# Mutating a nanobody against a Paenibacillus DUF2325 protein

This site mixes hydrophobic side chains with charged and polar ones across helices, a strand and loops. The chemical problem is to bury nonpolar surface without stripping water from polar groups that then find no partner. The target is a DUF2325 domain-containing protein from Paenibacillus, possibly just one domain of it, and the binder is a nanobody (VHH).

Target sequence: MKYITIIGGQKKWYKAVTDDLNLELIHDGGEHPKRILGKLKRSKAIFLVLTATSHNATYMCVEYAKELGIPCFKLKGCKSQLRELILQLDH

Starting nanobody: QVQLQESGGGLVQPGGSLRLSCAASGDITRLAQMGWYRQSPGKQRELVATIDLFGDEIHVYSVKGRFTISRENAKNAWYLQMNSLKPEDTGVYYCHALASLFRESWGQGTQVTVSS

Predicted complex (target, then binder):
């Protein structure tokens, strides 16, 4: 099972993209990323929605990605940006 | 498979600067992410900085404001400018590329030592 984590925004914004790409979505709204900390180690990548993620949550998630050795990406909130990053990554 | 070669490591005093280079064997515009990781003695390899295909950068807290990642598509290379170096920055630095979510390439590593 291939998982990705998206911090910020709303789950429904990204679910269509992840379903199309046969990926499982782990999502947090950007306020309390500690709630999904145990799930992060299953993820192949972490995506941070810049317009919907606080500075503290962004800092925490980058540090978690560092500790877990998984890649981290910034999103500007656009679904096509997410699709482009994943398609490039999956090819 | 893209092959990666680091250069630019060395011995430097605290407060000094180094510029690391990563040369890629292929077209880096086809990579989703380019980055740098480091491994200190007795520790696991850790992220330092990345730049993605849109030019967005991620830096870990300990290097933010001191290190700058950049790329040069025409030379199939990316760089890590390291300023205000501290002894805690000592380690082997690896360049890293993601061609896909599950296809990655690593360089062989270059030693950076920050010591009096």
């Amino acid at each position: 099972m291939k998982y990705i984590t998206i911090i910020g925004g709303q789950k429904k914004w990204y679910k269509a993209v992840t379903d199309d790409l046969n990926l499982e979505l782990i999502h947090d709204g950007g306020e309390h990323p500690k709630r999904i900390l145990g799930k992060l180690k299953r993820s192949k990548a972490i995506f941070l929605v810049l317009t919907a993620t606080s500075h503290n949550a962004t800092y925490m998630c980058v540090e978690y990605a560092k500790e877990l050795g998984i890649p981290c990406f910034k999103l500007k909130g656009c679904k096509s940006q997410l699709r482009e990053l994943i398609l490039q990554l999956d090819h | 498979q893209v092959q990666l070669q680091e250069s630019g490591g060395g011995l430097v005093q605290p407060g000094g600067s180094l510029r690391l280079s990563c040369a890629a064997s292929g077209d880096i515009t086809r990579l989703a992410q380019m980055g740098w990781y480091r491994q200190s003695p007795g520790k696991q390899r850790e992220l330092v900085a990345t730049i993605d295909l849109f030019g967005d950068e991620i830096h870990v807290y300990s290097v933010k404001g001191r290190f700058t990642i950049s790329r040069e598509n025409a030379k199939n290379a990316w760089y890590l400018q390291m300023n205000s170096l501290k002894p805690e920055d000592t380690g082997v630095y690896y360049c890293h590329a993601l061609a896909s979510l599950f296809r990655e390439s690593w360089g062989q590593g270059t030693q950076v030592t920050v010591s009096s």

Every structure and binding outcome here is computed, not measured. Residues are numbered sequentially along each chain, without an antibody numbering scheme. Each mutant is compared with the parent, the best design so far, and is carried forward only if it replaces that parent.

## T50E

Predicted affinity decreases relative to the parent. The mutation puts a negative charge in the binder's CDR2, but neither design docks reliably, so no contact can be blamed.

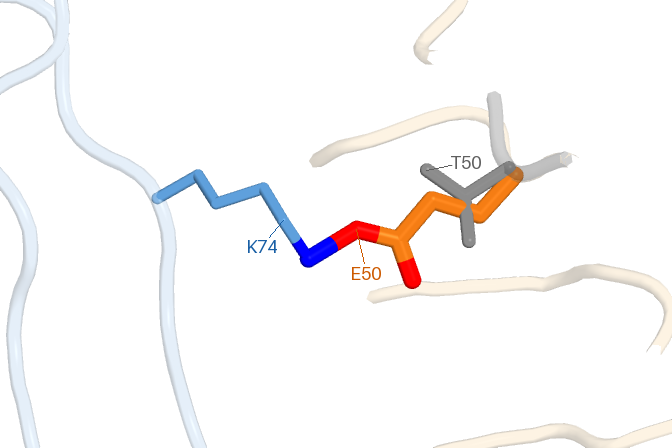
T50E near target Lys74, with the old binder overlaid on the new pose (old side chain gray, new orange, target residues blue). Each close-up shows one of several predicted models, with close polar atoms joined by dashes; the text goes by what most predictions agree on, which may be fewer bonds.

## I58R+L101N

This mutant is predicted to bind less tightly. Hydrophobic side chains in CDR2 and CDR3 become polar, and the binding mode stays uncertain.

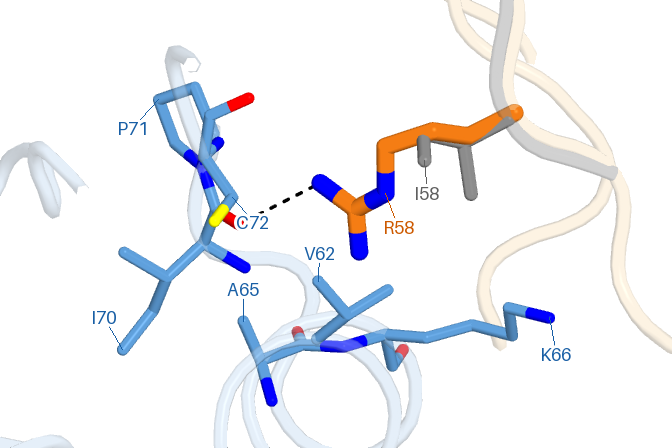
I58R near target Val62, Lys66 and Cys72, with the old binder overlaid.

## I58T+F102L

The modelled interface binds worse. Both side chains shrink, offering less nonpolar surface, but there is no trustworthy pose in which to check whether that matters.

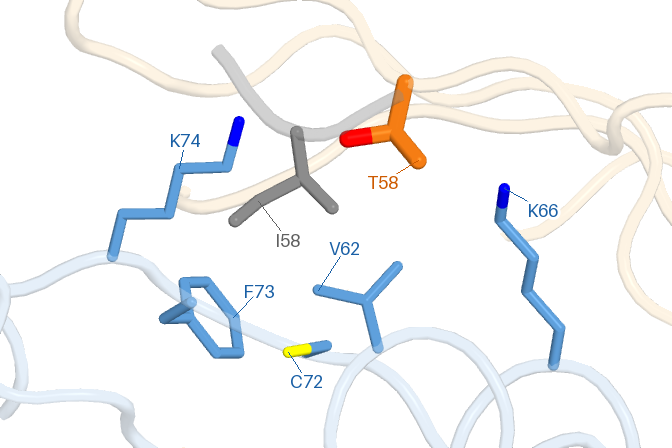
I58T with target Val62, Cys72, Phe73 and Lys74.

## A99E+S100D+L101R

Computed affinity drops. Three consecutive CDR3 residues become charged, which could make the loop costlier to bury, though its placement remains unresolved.

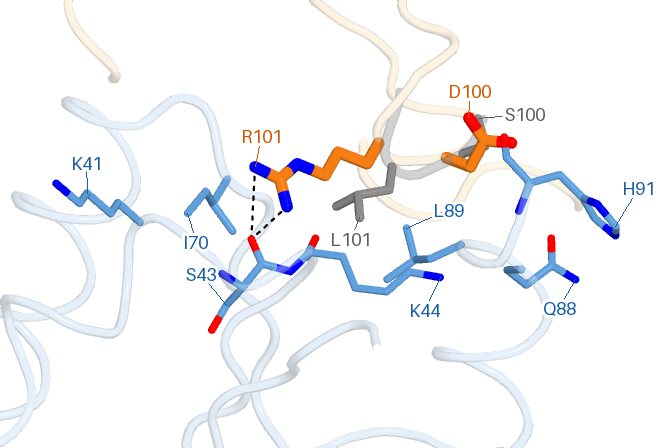
L101R and S100D near target Lys44, Leu89 and His91, with the old binder overlaid.

## I58Y

The mutant is expected to bind less tightly. An aromatic ring replaces the branched aliphatic side chain, and again no dependable contacts explain the result.

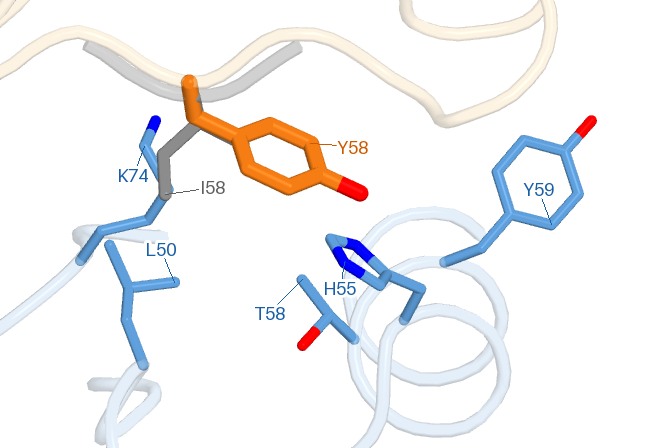
I58Y near target Leu50, Tyr59 and Lys74, with the old binder overlaid.

## A32P+R103H

The interface is predicted to bind far better, and this becomes the parent. A well-defined pose appears, with Pro32 in CDR1 against target Gln88 and Leu89. His103 in CDR3 makes no consistent contact.

Proline restricts the backbone and offers a compact nonpolar ring, so it may hold CDR1 in a useful shape. Removing Arg103 could also help beside a lysine-rich target. Neither mutation is tested alone, so the credit belongs to the pair.

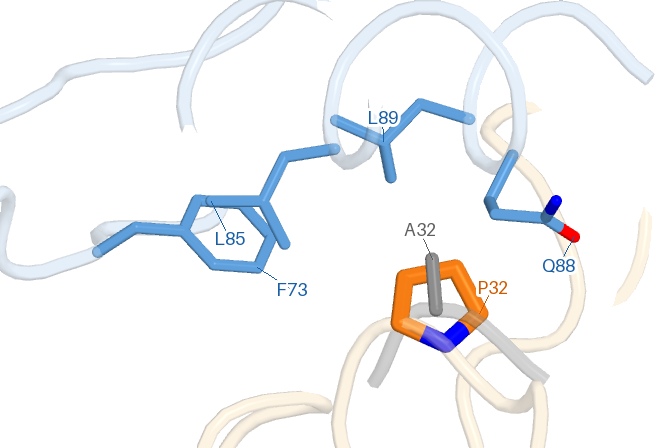
A32P with target Phe73, Leu85, Gln88 and Leu89.

## P32L+F54W

Predicted affinity falls sharply, and the pose becomes unreliable. In the parent, Pro32 meets target Gln88 and Leu89, while Phe54 in CDR2 lies against helical Gln81, Glu84 and Leu85. Either a looser CDR1 or the added bulk could be responsible.

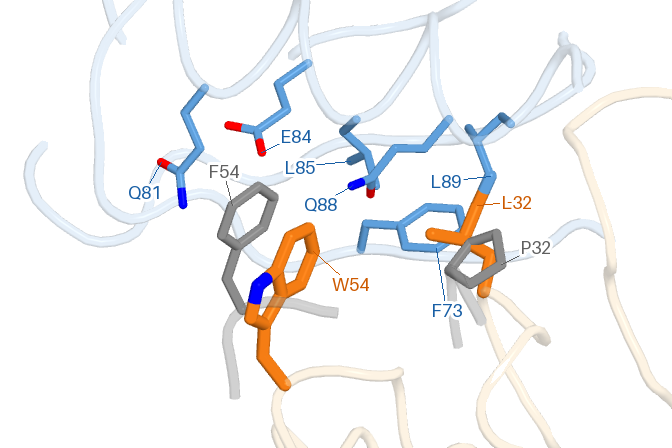
P32L and F54W with target Phe73, Gln81, Glu84, Leu85, Gln88 and Leu89.

## I58E

This mutant is predicted to bind far less tightly, and it has no settled pose. The parent's Ile58 nestles against target Val62 and the strand residues Cys72, Phe73 and Lys74. Glutamate probably brings charge onto a largely nonpolar patch, at a cost the nearby lysine cannot repay.

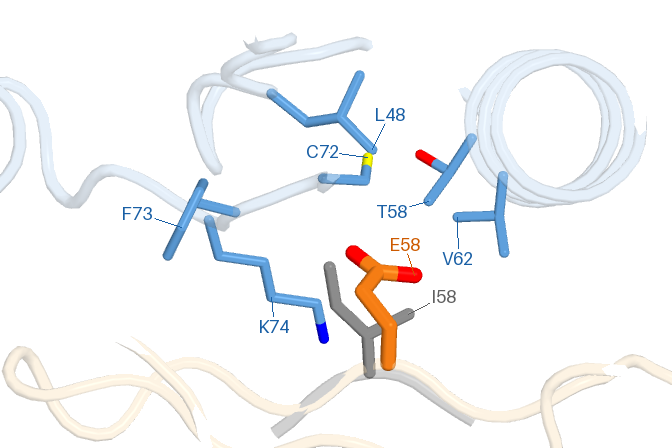
I58E overlaid on the parent's pose, with target Val62, Cys72, Phe73 and Lys74.

## L53T+I58F+A99H

The modelled interface binds much worse, and docking becomes uncertain. In the parent, Leu53 in CDR2 contacts target Leu85 and Gln88, Ile58 covers the strand patch, and Ala99 only grazes Gln88. Disturbing two hydrophobic contacts is a plausible cause, but the three effects cannot be separated.

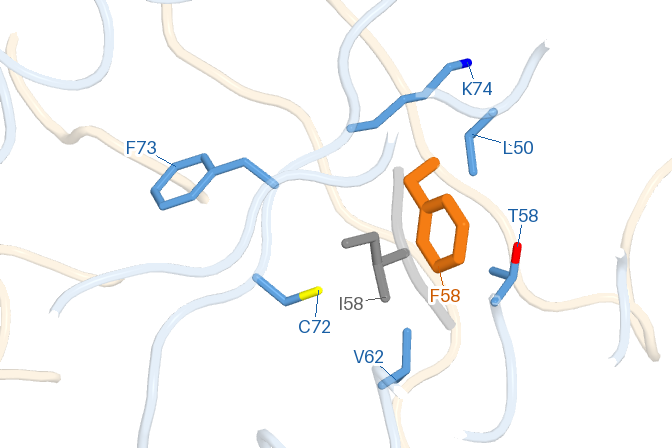
I58F with target Val62, Cys72, Phe73 and Lys74.

## M34V+D56F+I58N

Computed affinity decreases greatly, although a pose survives. Asn58 hydrogen-bonds to the target's Cys72 backbone and to Lys74, but gives up isoleucine's packing on Val62, Cys72 and Phe73. In CDR2, Phe56 rests on target Lys74 and Lys76, replacing the Asp56 salt bridge to Lys76. Position 34 stays off the interface.

Binder Pro32 and Val60 also gain contacts, with target Phe73 and Lys66 respectively. My inference is that new hydrogen bonds do not make up for lost hydrophobic burial, though the other two mutations may contribute.

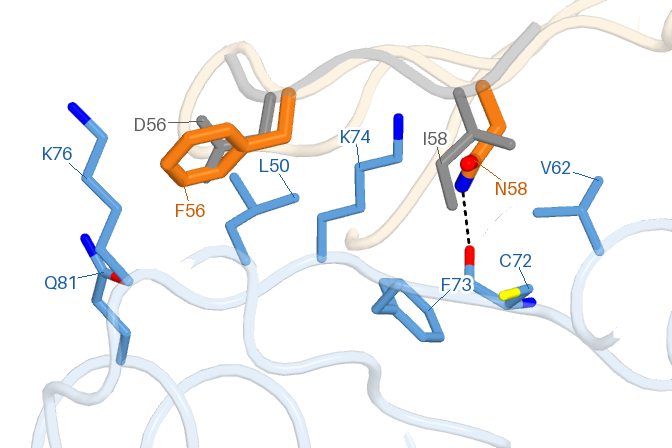
I58N and D56F with target Val62, Cys72, Phe73, Lys74 and Lys76.

## D56M

The mutant is predicted to bind more tightly and becomes the parent. Met56 sacrifices the salt bridge to target Lys76 but packs against Leu50, Lys74 and Lys76.

An exposed salt bridge often earns little, because water already solvates both charges well. Flexible methionine can lie along the lysines' hydrocarbon stems and reach the leucine, which probably explains the gain. Phe56 did not reach Leu50 in the previous mutant.

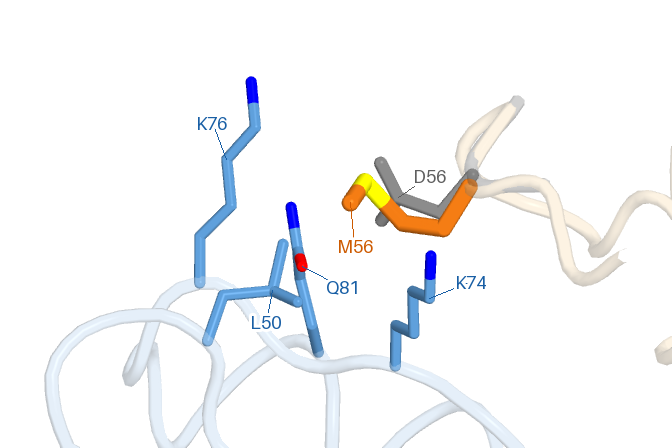
D56M with target Leu50, Lys74, Lys76 and Gln81.

## D52T+I58F+F102L

The interface is expected to bind much worse, with no dependable pose. The parent's Asp52 in CDR2 contacts target Phe73, Ile58 sits beside it on the strand, and Phe102 just brushes His91. Both mutants containing I58F fare badly, which suggests a poor fit for the ring, but neither isolates it.

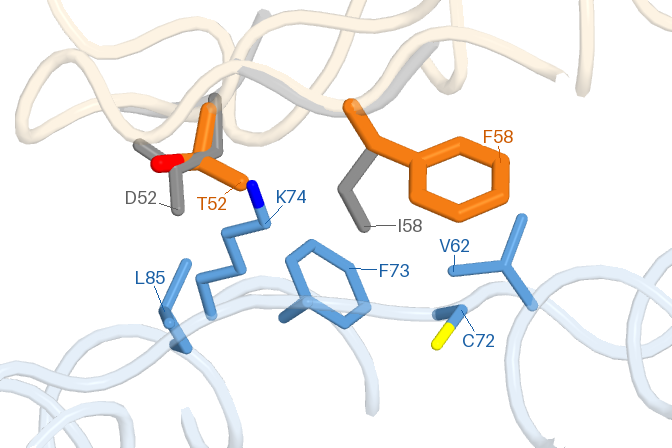
I58F and D52T overlaid on the parent's pose, with target Val62, Phe73, Lys74 and Leu85.

## L101Y

Predicted affinity drops steeply, and the binding mode is no longer clear. Leu101 in CDR3 packs against target Lys44 and Leu89 and forms a backbone-to-backbone hydrogen bond with Leu89. Tyrosine has the same backbone groups, so its longer, rigid side chain presumably keeps the loop from seating.

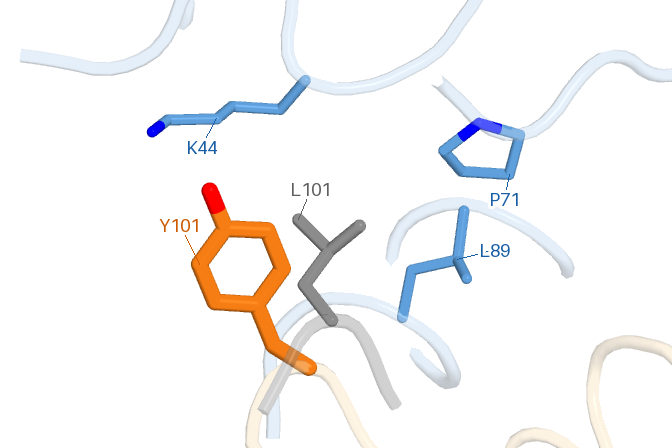
L101Y overlaid on the parent's pose, with target Lys44, Pro71 and Leu89.

## F54H

This mutant is predicted to bind far less tightly. His54 keeps phenylalanine's neighbors, target Gln81, Glu84 and Leu85, and adds a hydrogen bond to Glu84. Elsewhere, binder Arg30 loses its salt bridge to Glu84 and Ser100 leaves Leu89, while Pro32 gains Phe73 and Leu53 gains Gln88.

The smaller, more polar ring probably covers Leu85 less well and costs more to dehydrate. An extra hydrogen bond need not improve an interface.

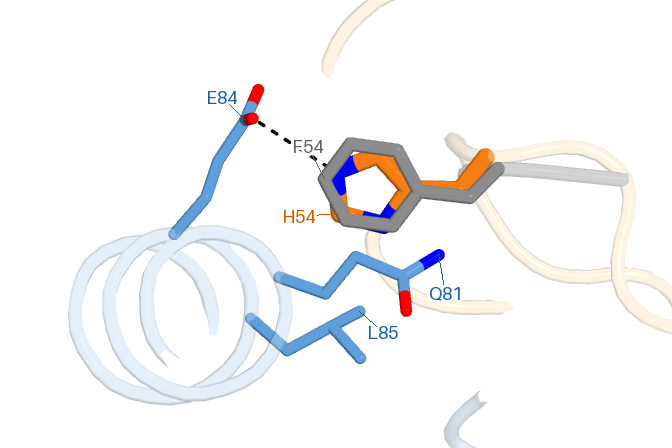
F54H with target Gln81, Glu84 and Leu85.

## L53E

The modelled interface binds much worse, and the nanobody docks differently. Leu53 only lightly touches target Glu84, Leu85 and Gln88 in this parent, whereas Glu53 ends up skimming Lys74. A carboxylate may be unwelcome beside Glu84 and Leu85, so even a light contact can restrict the chemistry.

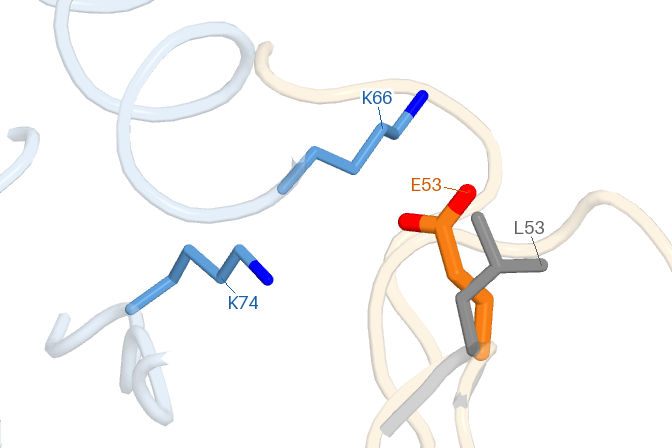
L53E near target Lys66 and Lys74, with the old binder overlaid.

## F54W

Computed affinity decreases. Trp54 keeps target Gln81 but loses Glu84 and Leu85, and the binder's Arg30 salt bridge to Glu84 disappears. The indole seems too large to settle where phenylalanine does. Together with F54H, this suggests that size and polarity both matter.

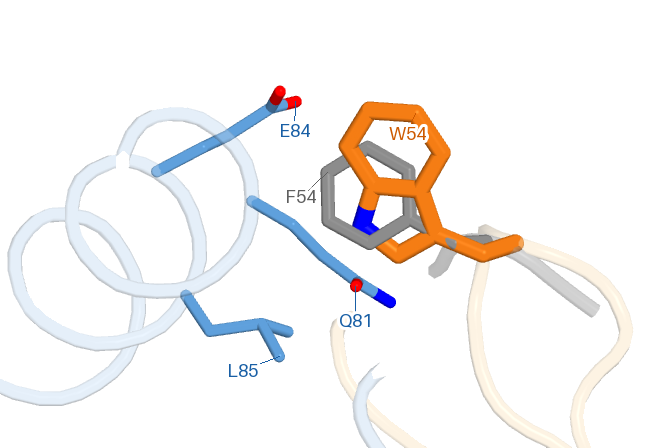
F54W with target Gln81, Glu84 and Leu85.

## L31F+S100R+E104N

The mutant is predicted to bind more tightly and becomes the parent. Arg100 in CDR3 contacts target Leu89 and His91, as serine did. Positions 31 and 104 have no consistent target contact before or after. Binder Pro32 gains target Phe73 and Phe102 gains Lys44, while Arg30 loses its salt bridge to Glu84.

The loops may seat slightly differently, but the contacts do not identify which mutation helps. That salt bridge is evidently dispensable in the model, so its loss alone is a weak explanation for the position 54 results.

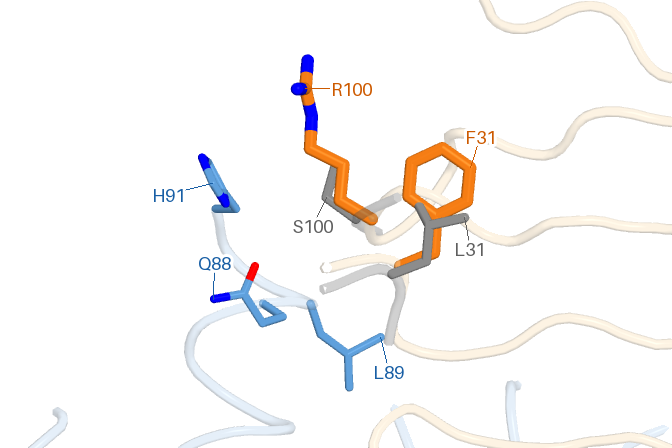
S100R and L31F with target Gln88, Leu89 and His91.

## Q33R

The interface is predicted to bind far worse, and no reliable pose remains. Gln33 in CDR1 hydrogen-bonds to the target's Cys72 backbone and lies against Phe73. Arginine can donate hydrogen bonds too, but its length and charge probably spoil this close fit.

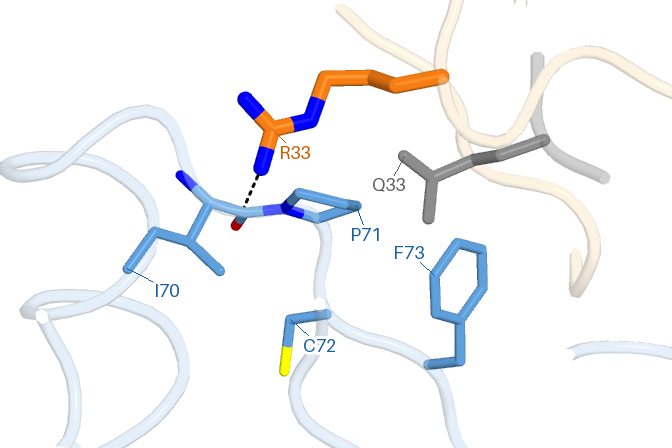
Q33R with target Ile70, Pro71, Cys72 and Phe73.

## L53A+F54W

Predicted affinity decreases greatly, and the pose is uncertain. Both original side chains contact target Leu85, and Phe54 also meets Gln81 and Glu84. Trimming the leucine does not rescue tryptophan, perhaps because both mutations uncover the same hydrophobic spot.

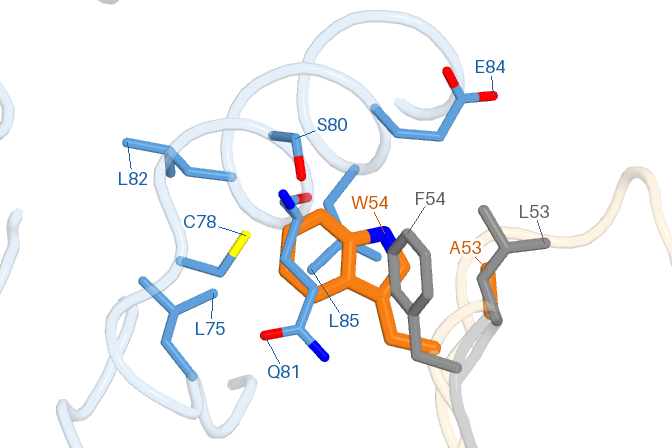
F54W and L53A overlaid on the parent's pose, with target Gln81, Glu84 and Leu85.

## The resulting design and what the target wants

The best design is L31F+A32P+D56M+S100R+R103H+E104N. It has a confidently modelled interface and is predicted to bind far better than the start.

Final nanobody: QVQLQESGGGLVQPGGSLRLSCAASGDITRFPQMGWYRQSPGKQRELVATIDLFGMEIHVYSVKGRFTISRENAKNAWYLQMNSLKPEDTGVYYCHALARLFHNSWGQGTQVTVSS

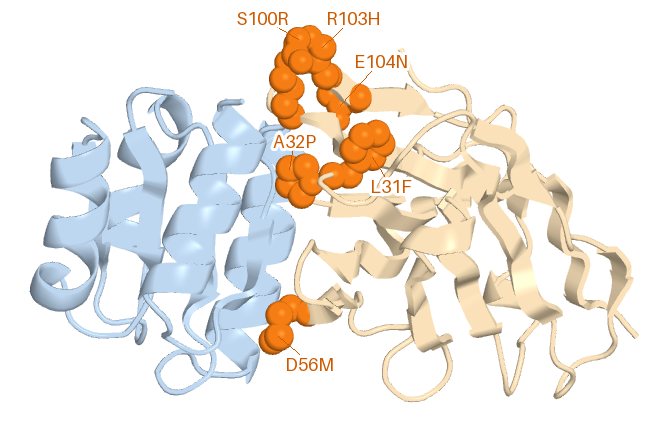
The final complex, with the target pale blue, the binder pale orange and side chains that differ from the start as orange spheres.

The predictions favor closely fitted hydrophobic side chains in CDR2: branched aliphatic Ile58 on target Val62 and the Cys72 to Lys74 strand, Leu53 and Phe54 over Leu85, and flexible Met56 across Leu50 and the lysines.

In CDR1 they favor neutral Gln33 bonded to the target's Cys72 backbone, and Pro32, introduced alongside His103, against Phe73, Gln88 and Leu89. In CDR3 they favor Leu101, which combines packing with a backbone hydrogen bond to target Leu89. Binder framework residues also touch target Tyr59 and Lys66, but their importance is untested.

The predictions argue against negative charge at binder positions 53 and 58, arginine at 33, aromatic rings at 58 and 101, and a larger or more polar ring at 54. On this site, they generally favor well-fitted nonpolar packing over an extra hydrogen bond or salt bridge.